Edits to an antibody Fv against a DUF6362 domain-containing protein

The target is a DUF6362 domain-containing protein: MSVRAKTDPRLRDMAALDALFLEAAETERKLPPAIRKQKMSSWVEYVKTWESYGWHDFTPSLPKATPEQVTRFELAMDLLNDTDMDADDKRLIWAVAHSAAFNERGPRWSALGRKMRVDHRTVRRKYTDALVRLYYKL

The starting Fv, numbered sequentially along each chain, is: VH: EVQLVQSGAEVKKPGASVKVSCKASGYTFIYYKLHWVRQAPGQGLEWIGYIYLYYGRITYRRKFQGRVTMTADTSTSTVYMELSSLRSEDTAVYYCAREGYHYYYFDYWGQGTLVTVSS VL: DVQVTQSPSSLSASVGDRVTITCRSSQSYDEDDDDDYLSWYLHKPGKAPQLLIYEADTLASGVPDRFSGSGSGTDFTLTISSLQPEDFATYYCQQDYSGQWTFGQGTKVEIK

Computed backbone of the complex, before any changes:
Amino acid sequence: MSVRAKTDPRLRDMAALDALFLEAAETERKLPPAIRKQKMSSWVEYVKTWESYGWHDFTPSLPKATPEQVTRFELAMDLLNDTDMDADDKRLIWAVAHSAAFNERGPRWSALGRKMRVDHRTVRRKYTDALVRLYYKL
Amino acid sequence: EVQLVQSGAEVKKPGASVKVSCKASGYTFIYYKLHWVRQAPGQGLEWIGYIYLYYGRITYRRKFQGRVTMTADTSTSTVYMELSSLRSEDTAVYYCAREGYHYYYFDYWGQGTLVTVSS
Amino acid sequence: DVQVTQSPSSLSASVGDRVTITCRSSQSYDEDDDDDYLSWYLHKPGKAPQLLIYEADTLASGVPDRFSGSGSGTDFTLTISSLQPEDFATYYCQQDYSGQWTFGQGTKVEIK
Repeated sequence: MSVRAKTDPRLRDMAALDALFLEAAETERKLPPAIRKQKMSSWVEYVKTWESYGWHDFTPSLPKATPEQVTRFELAMDLLNDTDMDADDKRLIWAVAHSAAFNERGPRWSALGRKMRVDHRTVRRKYTDALVRLYYKL
Repeated sequence: EVQLVQSGAEVKKPGASVKVSCKASGYTFIYYKLHWVRQAPGQGLEWIGYIYLYYGRITYRRKFQGRVTMTADTSTSTVYMELSSLRSEDTAVYYCAREGYHYYYFDYWGQGTLVTVSS
Repeated sequence: DVQVTQSPSSLSASVGDRVTITCRSSQSYDEDDDDDYLSWYLHKPGKAPQLLIYEADTLASGVPDRFSGSGSGTDFTLTISSLQPEDFATYYCQQDYSGQWTFGQGTKVEIK
């Protein structure tokens, strides 16, 4: 984890940590394919899993990511690539973020619940717990 | 501690505008939706709209579209709601309220601002 | 706009009574992302509203367990199992439909 990740004031607020991941999913969809492939190479295993849920079937025409968005995306990726984090937590955080991408209401808790075969409140609780575990590693 | 502190009461004439402020403290306010809700005398609560600064999103109830404007000053953590072309039925207590993180309810409320519209 | 109607508009009750308030939506969005996003608030004059119940049936932190919520789809109920002196207030249900937030008209609970 980079020194910037450990000193960033955004990591001192759970809502800020959540917003970072939700934005990162949108930013990933704005990246040119070559740049996305380069930045996401360590995520191939996890990305394939969530693509099977159909979150990438919708590809609207999007403006390019700003330099600031790319910087925050890299921070989000640094946080998720921490080898101490549980793999199920990484999967869940990224799935929730992608379910929320370009959705005015945010995460699609009911859709995730149906795919995970649990109540949506359980999905939201598990996501919150995963963020709390990440928060305490910072 | 999360706090939402609103500006003081206002008396306005029909046709004027009013601008109510809501200063947030105790949290990083750009990451939360901030809503405005009003209550006219003898009436129930009425939702007006919200501002969500992180995404630059503003949503108004259709009834208020064209008369309400929400803005913010990030340097002071303050949101403003301006209602124009005031009518007597706009007399109400106006509240700002923070939407709970992924829970879709209002977890913190301002103290309210009385706006009176009279001839 | 979606309308949310509470019943009754007012009621008189004694301390210790069981009180039931209903909330009915003109439309249901119980598919996808809108399931059970109904909340109940208590509102007293001169104070900001206070959350009691969220997601139809979940008690908010610090709220006494005499309050309970139930329902789904278009029909929801708030119950106070044994009314206390501090419970005299106006109660509102609130729903979010496709990013548009709607309150019921309120139910005023008065001491008999």

All structures and effects described here come from computation, and none has been measured in an experiment.

Round 1 makes the edit heavy T28->S in CDR-H1, where threonine hydrogen-bonds to target D13 through both side chain and backbone. The edit is computed to be favorable and gives a new incumbent. Serine keeps only the side-chain bond, while heavy H102 gains a backbone hydrogen bond to target R124. The hydroxyl appears sufficient here, without threonine's methyl group.

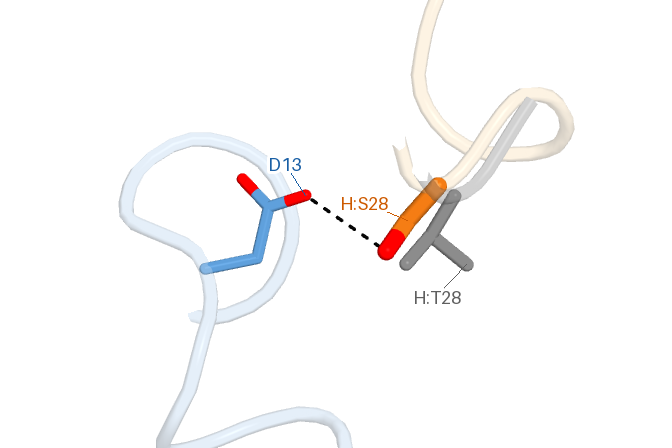
Heavy T28->S beside target D13, with the old side chain in gray, the new one in orange and the target in blue. Only one of the repeated predictions is pictured each time, with dashes for its possible hydrogen bonds; the discussion ignores those that don't recur across predictions.

Round 2 combines heavy Y55->H + heavy Y101->I. Heavy Y55, in CDR-H2, lies against target E23 and E26 and hydrogen-bonds to the E23 backbone; heavy Y101, in CDR-H3, touches and hydrogen-bonds to target D18. The pair ranks higher, and both edits are carried forward. Histidine now hydrogen-bonds to target E26, and isoleucine rests on target A15. Matching a polar group to a carboxylate and an aliphatic group to alanine may each help, but neither edit can be credited alone.

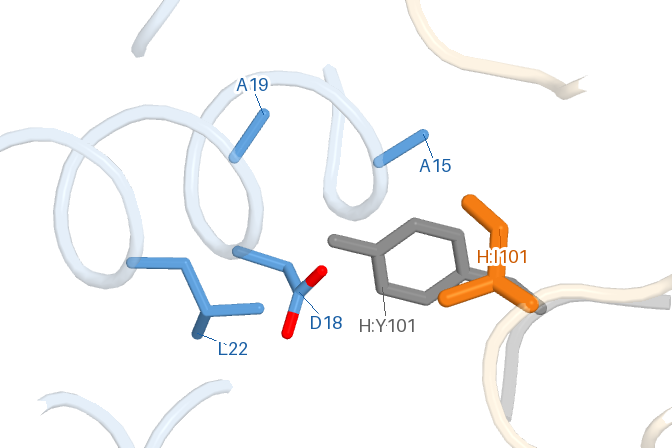
Heavy Y101->I with target A15, D18, A19 and L22.

Round 3 pairs heavy L34->M + light D34->I. The leucine has no lasting target contact, whereas the CDR-L1 aspartate hydrogen-bonds to target S110 through backbone and side chain and touches target H120. The ranking is essentially unchanged, and the incumbent stays. Neither new residue engages the target, suggesting that the aspartate's contacts are dispensable or that the methionine offsets their loss.

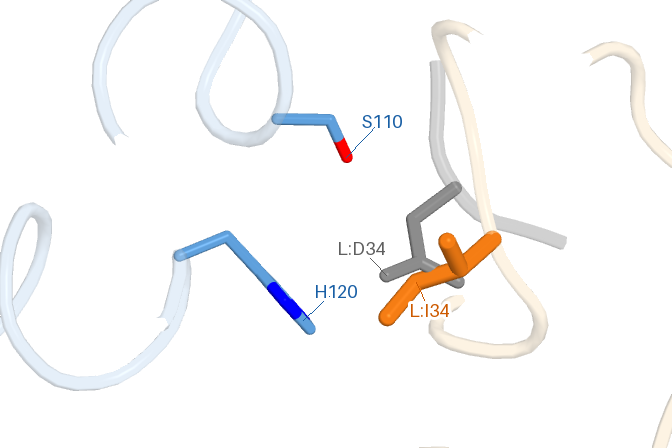
Light D34->I with target S110 and H120.

Round 4 introduces heavy L53->P at a CDR-H2 position with no persistent contact with the target. The edit is computed to be neutral and is not kept. Proline makes no such contact either, and the loop seems to tolerate its restricted backbone.

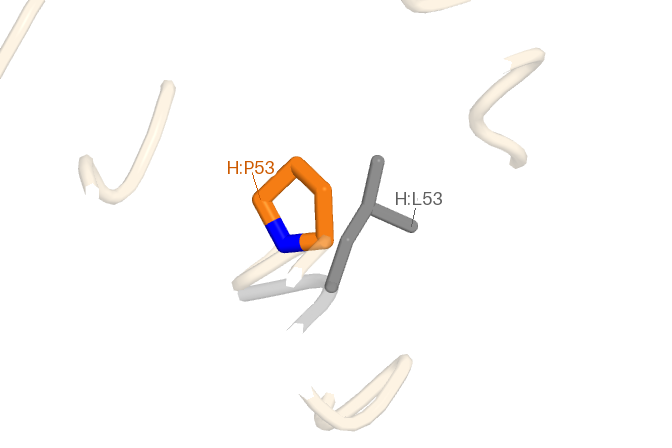
Heavy L53->P, with no target residue near enough to be drawn.

Round 5 applies light D34->I alone, again replacing the aspartate that meets target S110 and H120. The variant ranks level with the incumbent, which is retained. Isoleucine gives up these contacts, and with no second edit to compensate, they appear to contribute little overall.

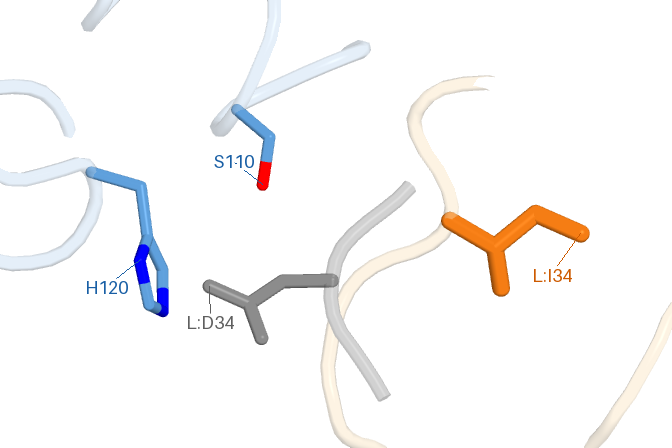
The single edit light D34->I beside target S110 and H120.

Round 6 makes heavy I101->E + light Y29->Q. The isoleucine sits against target A15, and the CDR-L1 tyrosine against target R105. The result is a large predicted loss, and both edits are dropped. Glutamate brings its negative charge up to target D18, and glutamine only grazes target R105. Hydrogen bonds from heavy H102 to target R124 and from heavy Y104 to target W109 also disappear. Charge repulsion and lost aromatic packing are both plausible causes, and this round cannot separate them.

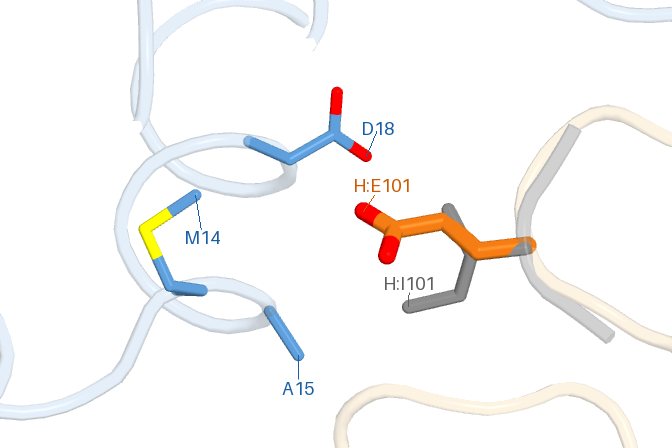
Heavy I101->E with target M14, A15 and D18.

Round 7 reverses a charge with light D34->K, at the position contacting target S110 and H120. By the model, the variant is about as likely to bind as the incumbent, which stays. Lysine merely brushes target R105, while light Y37 comes to rest on target H120. A negative charge is apparently not required at this position.

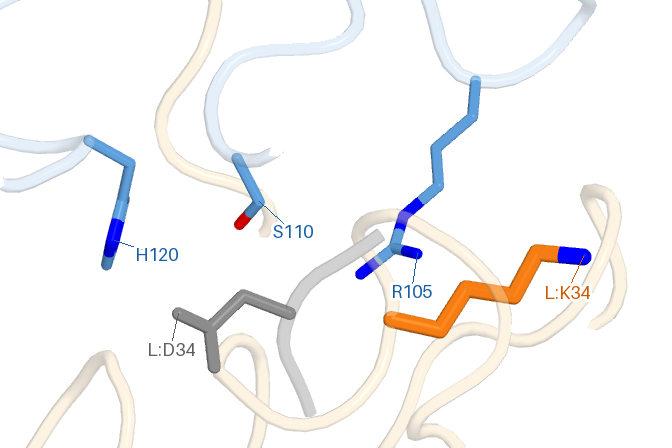
Light D34->K with target R105, S110 and H120.

Round 8 tests heavy Y54->V in CDR-H2, where tyrosine covers target A19 and E23 and hydrogen-bonds to the latter. Neither a gain nor a loss is predicted, and tyrosine is retained. Valine scarcely reaches target A19, so the ring and its hydrogen bond seem to matter less than the structure suggests.

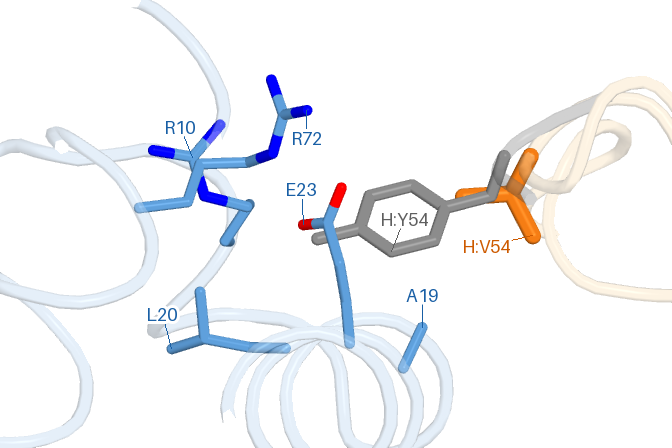
Heavy Y54->V with target R10, A19, L20, E23 and R72.

Round 9 combines light D34->Q + light S98->W. The aspartate contacts target S110 and H120, while the CDR-L3 serine only skims target E104. The pair ranks about the same and is not adopted. Glutamine preserves the backbone hydrogen bond to target S110, and tryptophan makes marginal contact with target R105. The large ring apparently finds little surface to bury.

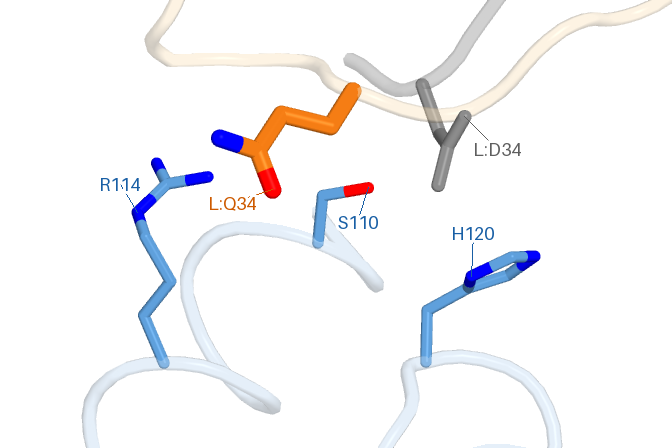
Light D34->Q with target S110, R114 and H120.

Round 10 makes heavy H102->T in CDR-H3. The histidine lies among target D18, P107 and W109, hydrogen-bonds to D18 and has a backbone bond to target R124. The variant is expected to be a much weaker binder and is discarded. Threonine retains only the contact with target W109. Heavy K33 and R57 lose contacts with target E104, and heavy Y104 its bond to target W109, although heavy Y54 and H55 gain contacts around target A19 to L22. Threonine is probably too short to supply the imidazole's combination of packing and hydrogen bonding.

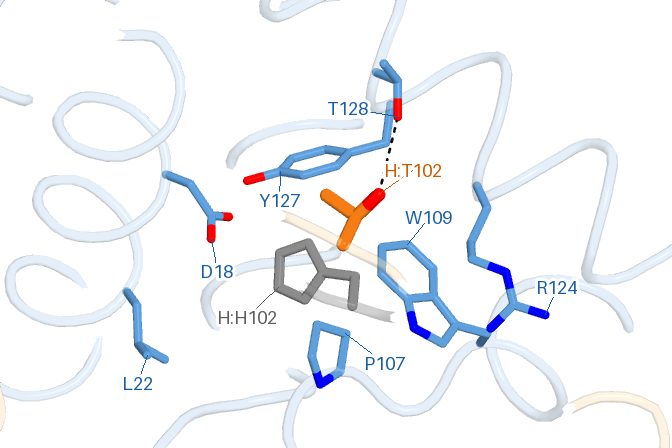
Heavy H102->T with target D18, L22, P107, W109, R124, Y127 and T128.

Round 11 introduces heavy E99->Q at a CDR-H3 residue with no stable target contact. This is a predicted gain, and the variant becomes the incumbent. Glutamine also stays off the target, but heavy K33 forms a salt bridge with target E104 and light Y37 meets target H120, while heavy Y104 loses its hydrogen bond to target W109. The effect appears indirect: removing a negative charge from the binder may free heavy K33 to pair with the target.

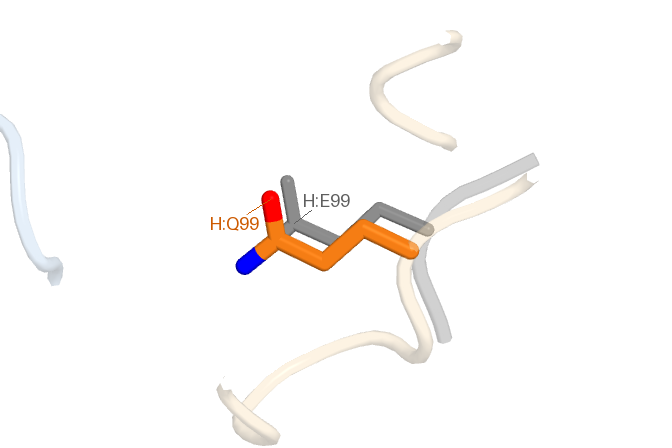
Heavy E99->Q, with no target residue close enough to appear.

Round 12 tests heavy H55->R, replacing the histidine that hydrogen-bonds to target E26. The computed effect is negligible, so histidine stays. Arginine forms a salt bridge with target E26 and lies along target E23. The cost of desolvating and ordering a long charged side chain may cancel the value of the new pairing.

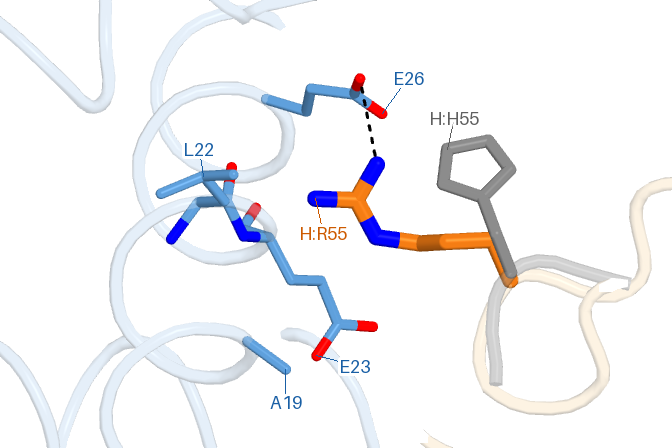
Heavy H55->R with target A19, L22, E23 and E26.

Round 13 makes heavy Y54->D, removing the ring that contacts target A19 and E23. The variant ranks alongside the incumbent and is not kept. Aspartate hardly touches target A19, and the contacts of heavy H55 with target E26 and light Y37 with target H120 lapse. The contacts do not explain the unchanged ranking, but as with valine, the position appears tolerant.

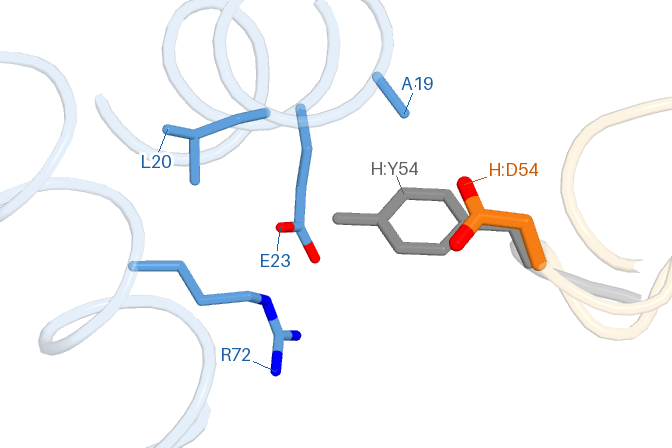
Heavy Y54->D with target A19, L20, E23 and R72.

Round 14 applies light Y37->Q in CDR-L1, where tyrosine leans on target R105 and H120. Predicted binding is much the same, and the incumbent stands. Glutamine only grazes these residues, and hydrogen bonds from heavy H102 to target R124 and light E55 to target H120 are lost. However, light D32 reaches target A111, and light D34 and D36 engage target H120, so the surrounding loop may compensate.

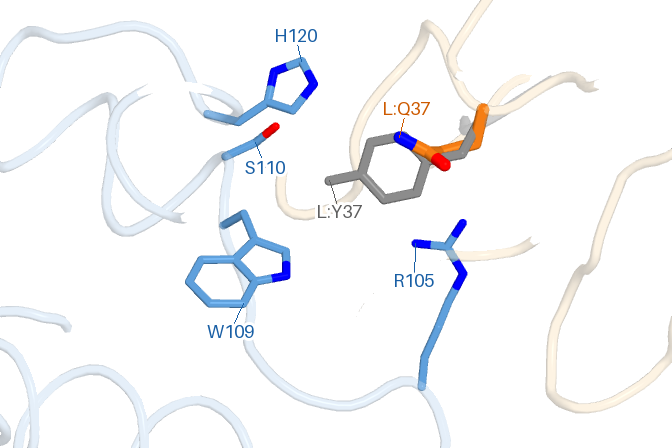
Light Y37->Q with target R105, W109, S110 and H120.

Round 15 tests light E55->F in CDR-L2. The glutamate forms salt bridges with target R121 and R124, a backbone hydrogen bond to R121 and a hydrogen bond to target H120. The edit is computed to be strongly unfavorable and is rejected. Phenylalanine simply rests against target R124. Heavy I101 gains contact with target D18, but heavy K33 loses its salt bridge, and light E31 and Y37 lose contacts with target R114 and H120, respectively. This basic patch probably needs a countercharge that a nonpolar ring cannot provide.

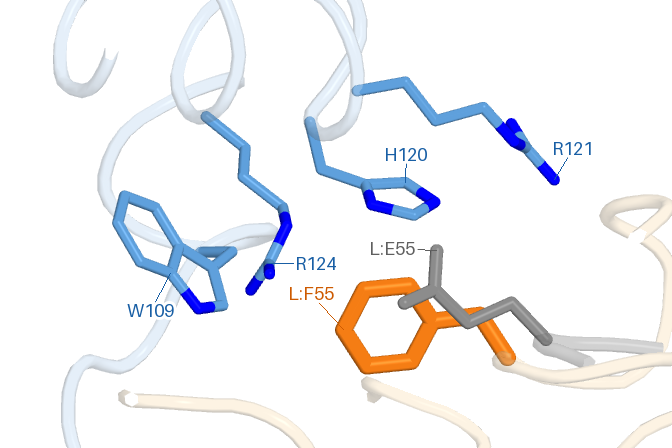
Light E55->F with target W109, H120, R121 and R124.

Round 16 makes light D96->G in CDR-L3, where aspartate forms a salt bridge with target R105. The variant is less likely to bind, by the model, and aspartate is retained. Glycine makes no lasting contact, and the links from heavy K33 and R57 to target E104 and from heavy H55 to target E26 are reduced or lost. The missing charge pair is the likely cause, perhaps compounded by a more flexible loop.

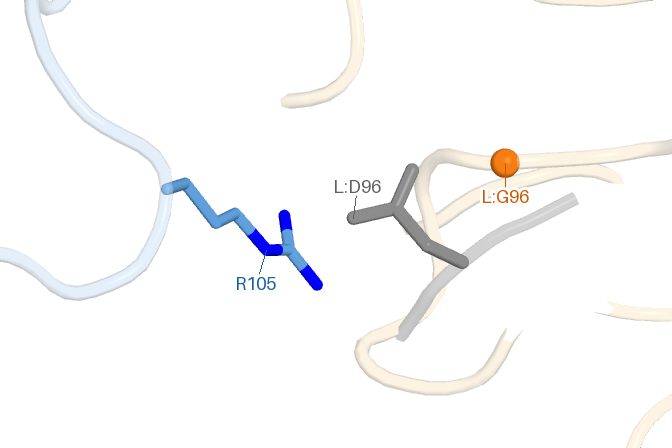
Light D96->G beside target R105.

The best design carries heavy T28->S + heavy Y55->H + heavy E99->Q + heavy Y101->I. It ranks far higher than the starting Fv, and its interface is predicted with confidence. Its sequence is: VH: EVQLVQSGAEVKKPGASVKVSCKASGYSFIYYKLHWVRQAPGQGLEWIGYIYLYHGRITYRRKFQGRVTMTADTSTSTVYMELSSLRSEDTAVYYCARQGIHYYYFDYWGQGTLVTVSS VL: DVQVTQSPSSLSASVGDRVTITCRSSQSYDEDDDDDYLSWYLHKPGKAPQLLIYEADTLASGVPDRFSGSGSGTDFTLTISSLQPEDFATYYCQQDYSGQWTFGQGTKVEIK

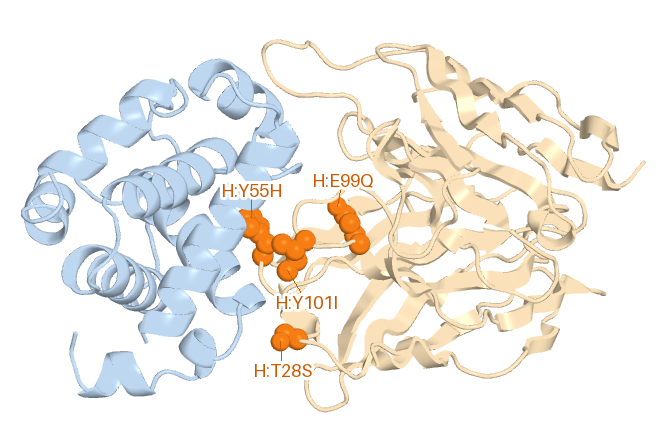
The whole final complex, with the target in pale blue, the binder in pale orange and side chains that differ from the start as orange spheres.

The predictions favor a binder that meets the target's arginines with carboxylates: light E55 for target R121 and R124, and light D96 for target R105. They also favor histidine at heavy 102, which can hydrogen-bond to target D18 while fitting against target P107 and W109. Single edits give the clearest evidence that these positions carry the interface. Serine is preferred at heavy 28 beside target D13, and neutral glutamine at heavy 99, possibly because it lets heavy K33 pair with target E104.

Paired edits give less certain support to an aliphatic side chain at heavy 101 against target A15, a tyrosine at light 29 against target R105, and a hydrogen-bond donor at heavy 55 facing target E26, where histidine and arginine rank alike. Heavy 53 and 54 and light 34 and 37 accept the replacements tried without predicted benefit. The changes to avoid, by the model, are removing the acids at light 55 or 96, shortening heavy 102 and, probably, placing a negative charge at heavy 101 next to target D18.